A tryptophan on a loop is the landmark of this site on the R3H domain of NFXL1, an NF-X1-type zinc finger protein from Arabidopsis thaliana. Every complex described here is a computed model, and every outcome is a prediction from such models, not a measurement.

The target: PKWVLAVEERCKFLVLGKARGSTSALKVHIFCPMQKDKRDTVRLIAERWKLGVSNAGWEPKRFTVVHVTA

The starting design, a 93-residue minibinder: MSFEEIVRIVDSFLKAEGKSPRIRRRVRRALRRKRGSRIYRRIARALARAFREFDRADAVAGLPVSERRAEGLLSRIKAAERRLMNLIFELIN

The two are predicted to dock like this:
Amino acid sequence: PKWVLAVEERCKFLVLGKARGSTSALKVHIFCPMQKDKRDTVRLIAERWKLGVSNAGWEPKRFTVVHVTA
Amino acid sequence: MSFEEIVRIVDSFLKAEGKSPRIRRRVRRALRRKRGSRIYRRIARALARAFREFDRADAVAGLPVSERRAEGLLSRIKAAERRLMNLIFELIN
Repeated sequence: PKWVLAVEERCKFLVLGKARGSTSALKVHIFCPMQKDKRDTVRLIAERWKLGVSNAGWEPKRFTVVHVTA
Repeated sequence: MSFEEIVRIVDSFLKAEGKSPRIRRRVRRALRRKRGSRIYRRIARALARAFREFDRADAVAGLPVSERRAEGLLSRIKAAERRLMNLIFELIN
């Protein structure tokens, strides 16, 4: 699905920015609020890329946040 | 914000925080009992504040943002959540 590909691309960009060490590289991304099943999918994808994952807010504005780890 | 909305939203918050059905029922009863009180009004204001912070984060969600911007938005959300939880604790104790 197109939205899954977008999530993969965001995770990839975070990882590539870390690898390059750029001071302008993105280190955190806040995904749009989404239902739990989609948030779980984002978590699985981010974990595959070895990124950190957390949640913020609550329904209907519960955000998945992905960040570069040290 | 109506009483019914406040009860529903507080319950949603408590679910997100992992609180048991027993705690959620205790809070709901206390909200009804203390409807219109000072503590009730403080909770209503804390909810409104939290949703303003959610709206700020939602405005940039999905877009590239600096680490500083993202951390600031998330910090404000977490502070609003802590404030609300503290008020709810005060409500039932």

That tryptophan, target Trp58, lies among side chains from binder helices 1, 3 and 4. Nearby, the target offers a positive Lys61 and a nonpolar strand surface formed by Val28, Ile30 and Phe63. Each step is made from the best design so far and compared with it, and its edits are carried forward only if the modelled interface improves.

What does I77F/E81Q do in helix 4, where binder Ile77 touches target Ala56, and binder Glu81 meets target Trp58 and hydrogen-bonds to the Gly57 backbone?

The modelled interface deteriorates sharply, and the binder cannot be placed reliably. The ring may be too bulky beside Ala56, though either edit could be responsible.

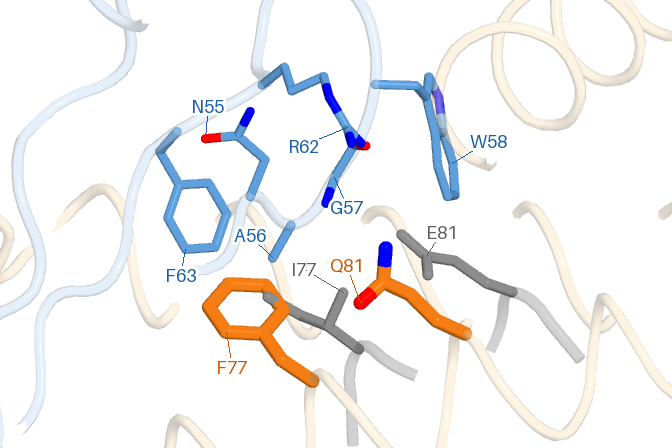
E81Q and I77F near target Ala56, Gly57 and Trp58, with old side chains gray, new ones orange and target residues blue. Here and below, any dashes link polar atoms that lie close in one sampled model; a bond that most other predictions lack is treated as absent in the text.

How does F54R/A57V/P64E fare, given that binder Phe54 contacts target Gly57, Trp58 and Lys61, binder Ala57 meets target Phe63, and the binder's loop residue Pro64 grazes target Leu26?

It is far inferior by the score. Val57 keeps the Phe63 contact and Glu64 forms a salt bridge with target Arg10, but Arg54 reaches only Lys61, which loses its salt bridge to binder Asp55. A poorer fit against the tryptophan loop may outweigh the gains.

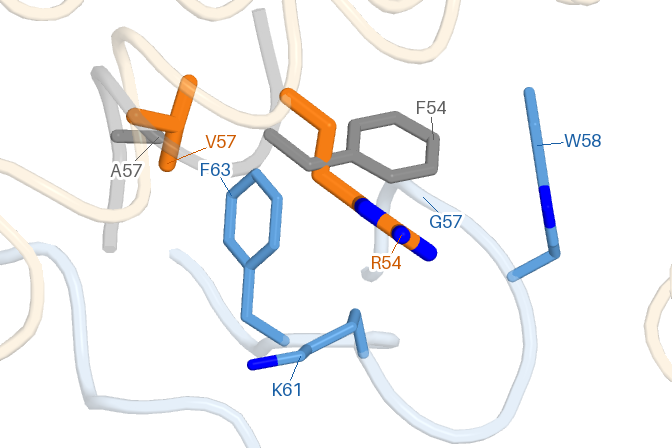
F54R and A57V beside target Gly57, Trp58, Lys61 and Phe63.

What comes of D55I/A61F, when binder Asp55 forms a salt bridge with target Lys61 and the binder's loop residue Ala61 lies against target Cys32 and Phe63?

The modelled interface deteriorates severely, with no trustworthy placement. Losing the charge pair, crowding the loop, or both could explain it.

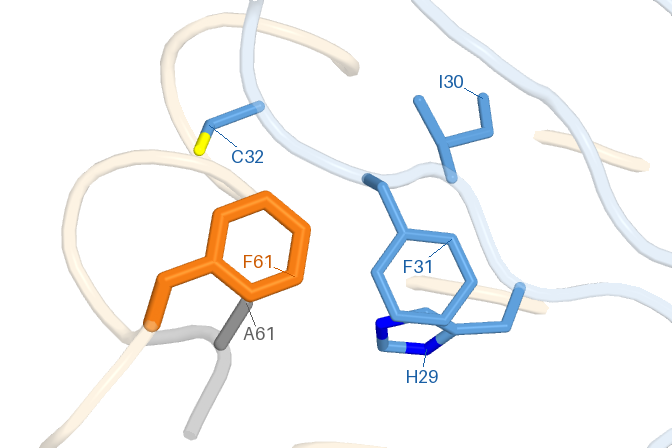
A61F near target His29, Ile30, Phe31 and Cys32, with the old binder laid onto the new pose.

And V10I/F54M/L63K, where binder Val10 has no lasting target contact, Phe54 rests on the tryptophan loop and Leu63 brushes target His29?

The score is essentially unchanged, and the edits are not kept. Met54 retains the contacts with target Gly57, Trp58 and Lys61, suggesting that a flexible nonpolar chain can replace the ring. The other edited residues remain peripheral.

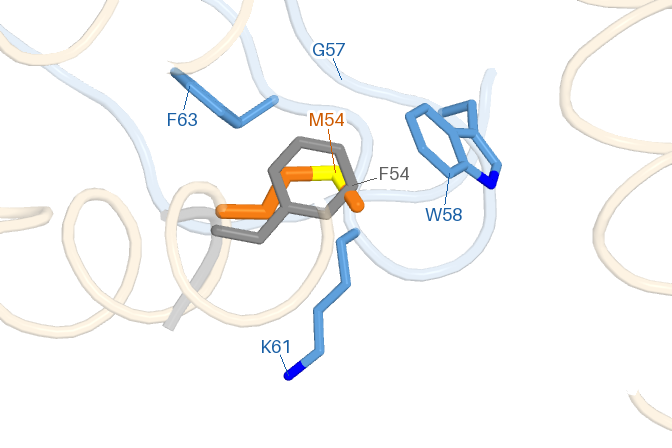
F54M beside target Gly57, Trp58, Lys61 and Phe63.

What if F54R alone replaces that helix 3 ring against target Gly57, Trp58 and Lys61?

The result is far inferior by the score, with no dependable arrangement. Among its present neighbours, arginine apparently cannot stand in for phenylalanine.

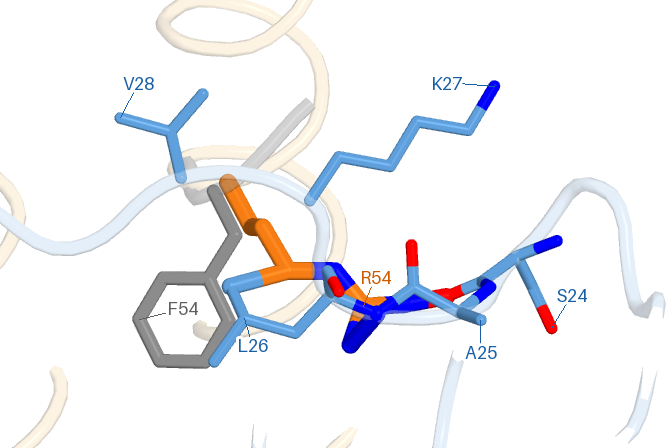
F54R near target Leu26, Lys27 and Val28, with the old binder laid onto the new pose.

How does I9W/V65E/E67Q fare, with binder Ile9 touching target Trp58, binder Val65 skimming target Leu26 and Val28, and binder Glu67 meeting target Lys27?

The modelled interface deteriorates greatly, and the binder's position becomes uncertain. Crowding beside Trp58 is plausible, but no edit is isolated.

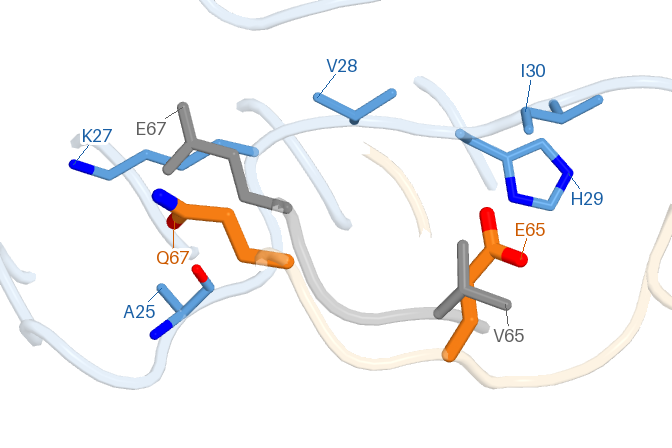
E67Q and V65E near target Lys27, Val28 and His29.

What does D58L do to binder helix 3, whose Asp58 touches target Pro33 and Phe63 and forms a salt bridge with target Lys61?

By the score it is much inferior. Leucine reaches the same residues but cannot pair with lysine's charge, which probably matters in this setting.

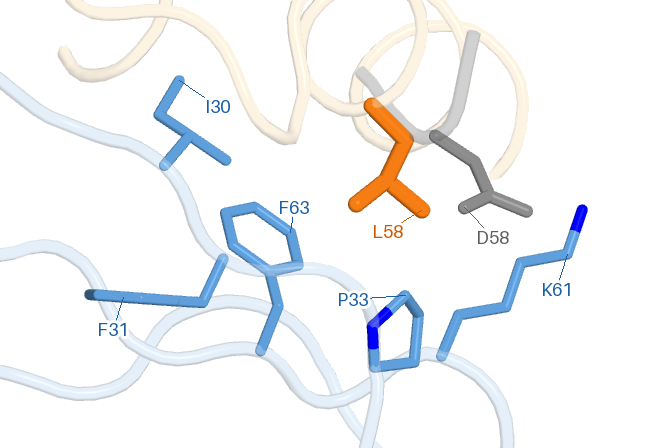
D58L beside target Pro33, Lys61 and Phe63.

What about F51A/F54R/A57V in helix 3, where binder Phe51 touches target Trp58 and Pro60, binder Phe54 lines the same loop, and binder Ala57 meets target Phe63?

The modelled interface improves, making this the best design so far. Ala51 still touches Trp58, Val57 adds target Ile30, and Arg54 lies along target Trp58, Lys61 and Phe63 despite lysine's like charge. Shrinking residue 51 may make room for arginine, though the gain belongs to the combination.

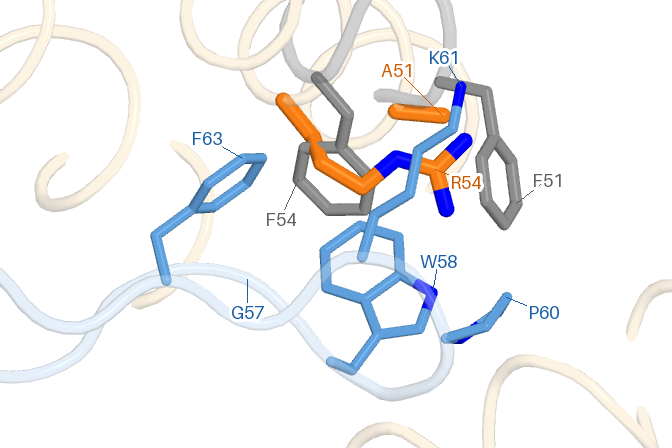
F54R and F51A beside target Trp58, Pro60, Lys61 and Phe63.

What follows from P64E/E71L, when binder Pro64 only grazes target Leu26 and binder Glu71, in helix 4, has no stable partner on the target?

The design is slightly superior by the score, and both edits are kept. Glu64 touches Leu26 and forms a salt bridge with target Arg10, while Leu71 meets nonpolar target Val28. Either match could contribute.

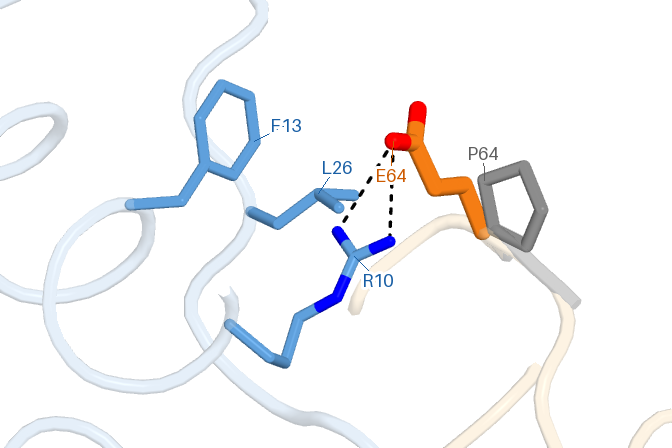
P64E near target Arg10, Phe13 and Leu26.

How does A51Q/R54M/D58L compare, with binder Ala51 and Arg54 against the tryptophan loop and binder Asp58 paired with target Lys61?

The modelled interface holds about level, and the edits are dropped. Gln51 and Met54 both touch target Trp58, and Leu58 gains target Pro33 while losing the salt bridge. The cost of D58L therefore seems to depend on its neighbours.

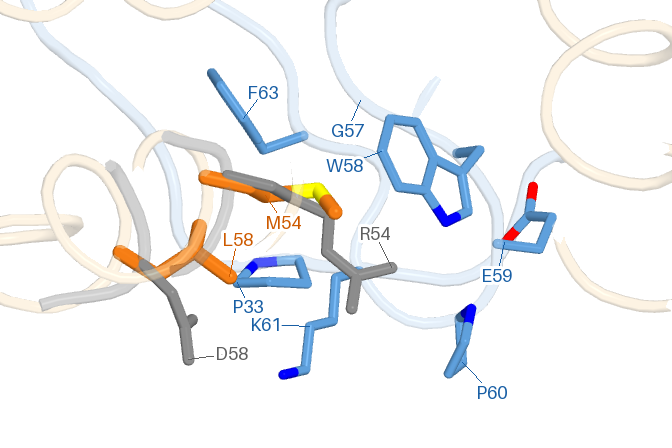
R54M and D58L beside target Pro33, Trp58, Lys61 and Phe63.

And F13Y/D58F/A61D, where binder Phe13 touches target Trp58, binder Asp58 pairs with target Lys61, and binder Ala61 meets target Phe63?

The modelled interface deteriorates sharply as the binder shifts. Tyr13 adds target Gly57, Phe58 trades the salt bridge for nonpolar contacts, and Asp61 merely brushes target Ile30. A charge may suit that nonpolar patch poorly.

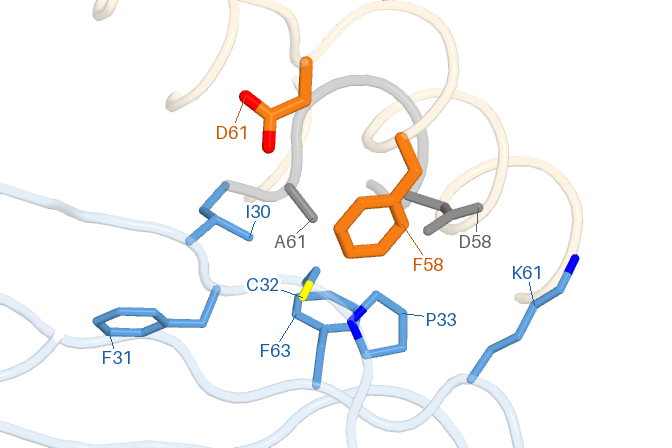
D58F and A61D near target Ile30, Pro33, Lys61 and Phe63.

What happens with S12L/G62L, given that binder Ser12 hydrogen-bonds to the backbone of target Glu59, and binder Gly62 pairs backbone to backbone with target Ile30?

It is far inferior by the score. Leu12 touches target Trp58, but both hydrogen bonds vanish. Glycine may permit a loop shape that leucine resists.

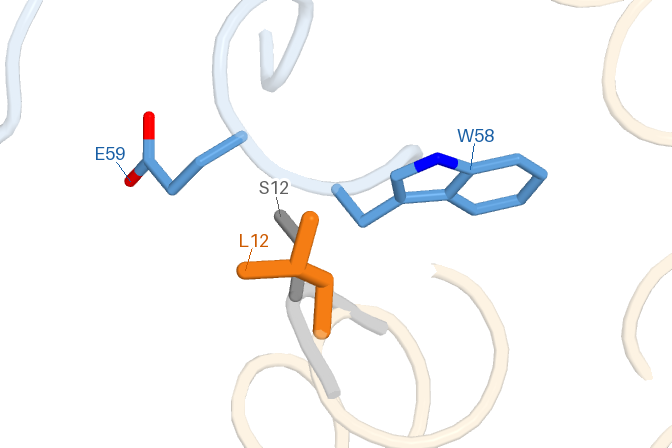
S12L beside target Trp58 and Glu59.

Where does R54N/E64Y/E67Y lead, when binder Arg54 lines the tryptophan loop, Glu64 pairs with target Arg10 and binder Glu67 touches target Lys27?

The modelled interface deteriorates greatly, and the binder sits differently. Asn54 hydrogen-bonds to target Arg10 and His29, Tyr67 meets target Phe13 and Arg20, and Tyr64 finds no lasting partner. These contacts apparently cannot replace the original ones.

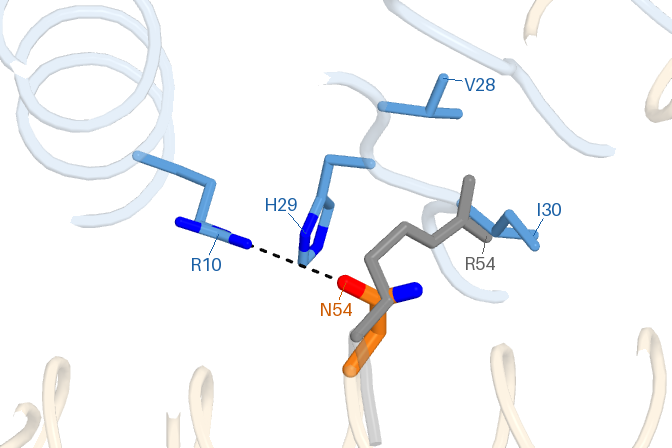
R54N near target Arg10 and His29, with the old binder laid onto the new pose.

What does I77L change, where binder Ile77 rests against target Ala56?

The modelled interface improves, and the edit is carried forward. Leu77 still touches Ala56, while binder Arg54 gains a hydrogen bond to the backbone of target Glu59. Leucine's different branching and preference for helices may seat the binder better.

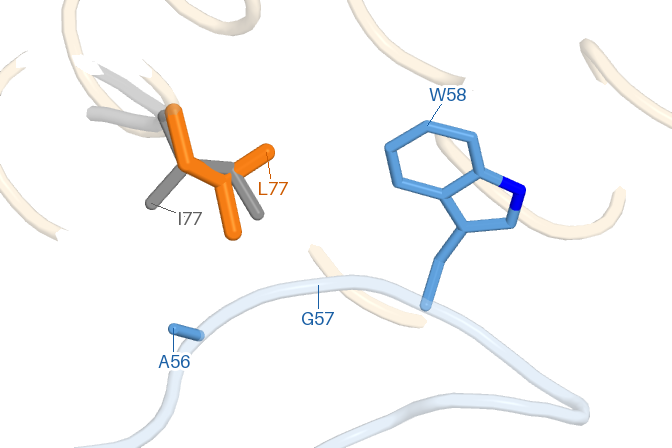
I77L beside target Ala56, Gly57 and Trp58.

And E81H, replacing the binder glutamate that touches target Trp58 and hydrogen-bonds to the Gly57 backbone?

The score hardly moves, so glutamate stays. Histidine lies against both residues without that bond, its ring perhaps compensating.

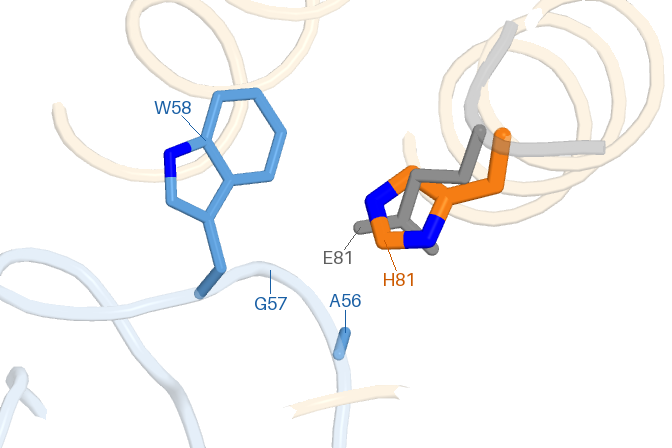
E81H beside target Ala56, Gly57 and Trp58.

How does R54Y/G62Y fare, with binder Arg54 hydrogen-bonded to the backbone of target Trp58 and Glu59, and binder Gly62 to that of target Ile30?

The design is much inferior by the score and has no reliable placement. Either ring might disrupt those bonds.

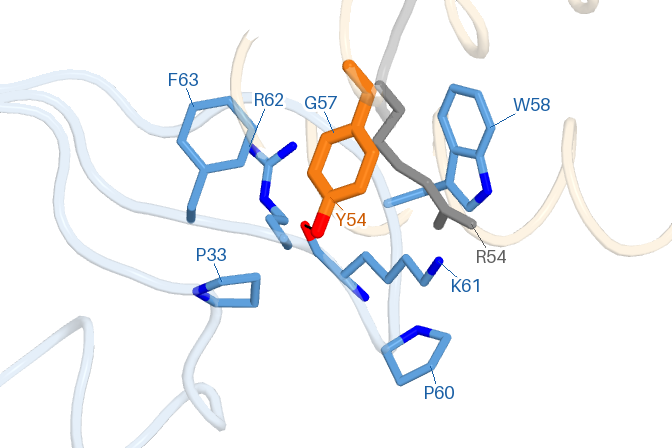
R54Y near target Trp58, Lys61 and Phe63.

What comes of S12Y/D55Y, where binder Ser12 bonds to the backbone of target Glu59 and binder Asp55 pairs with target Lys61?

The modelled interface deteriorates severely, leaving no credible contacts to interpret. Added bulk and lost charge are both possible causes.

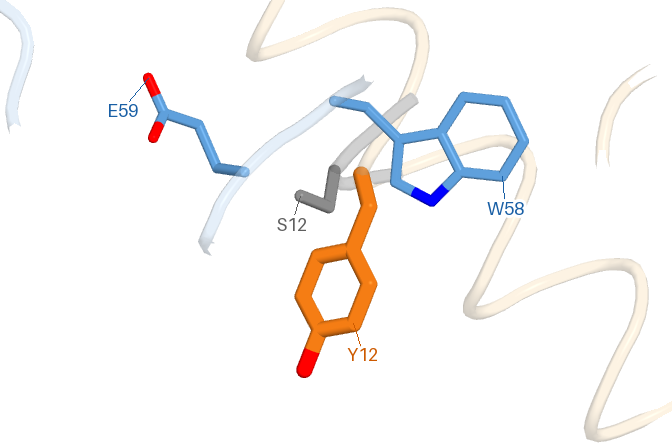
S12Y beside target Trp58 and Glu59.

The best design overall carries F51A/F54R/A57V/P64E/E71L/I77L, is far superior to the start by the score, and has a confidently predicted interface: MSFEEIVRIVDSFLKAEGKSPRIRRRVRRALRRKRGSRIYRRIARALARAARERDRVDAVAGLEVSERRALGLLSRLKAAERRLMNLIFELIN

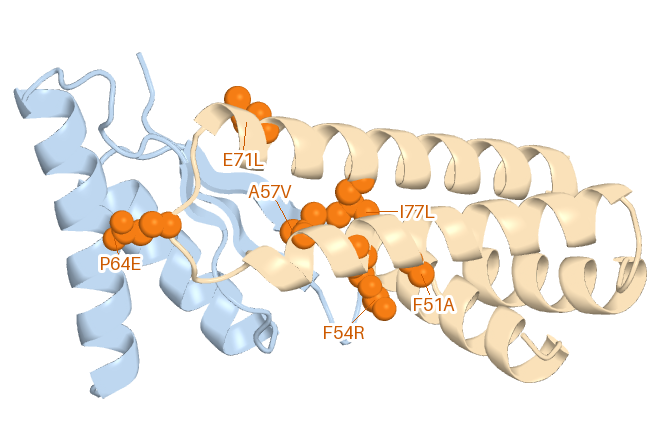
The final complex, with the target pale blue, the binder pale orange and side chains that differ from the start as orange spheres.

What does this target want from a binder?

The predictions favor a nonpolar pocket for target Trp58, built from binder Ile9, Phe13, Ala16, Ala50 and Ala51. Binder position 54 accepts phenylalanine or methionine, while arginine is favored only alongside Ala51 and Val57. Binder Val57, Leu71, Leu74 and Leu77 cover the target's strands with aliphatic side chains. Acidic binder residues at 55 and 58 meet target Lys61, and another at 64 meets target Arg10.

The predictions also favor keeping binder Ser12, Ala61 and Gly62 small. Larger replacements there appear only in much inferior designs, although always with other edits, so they are best avoided without being individually blamed.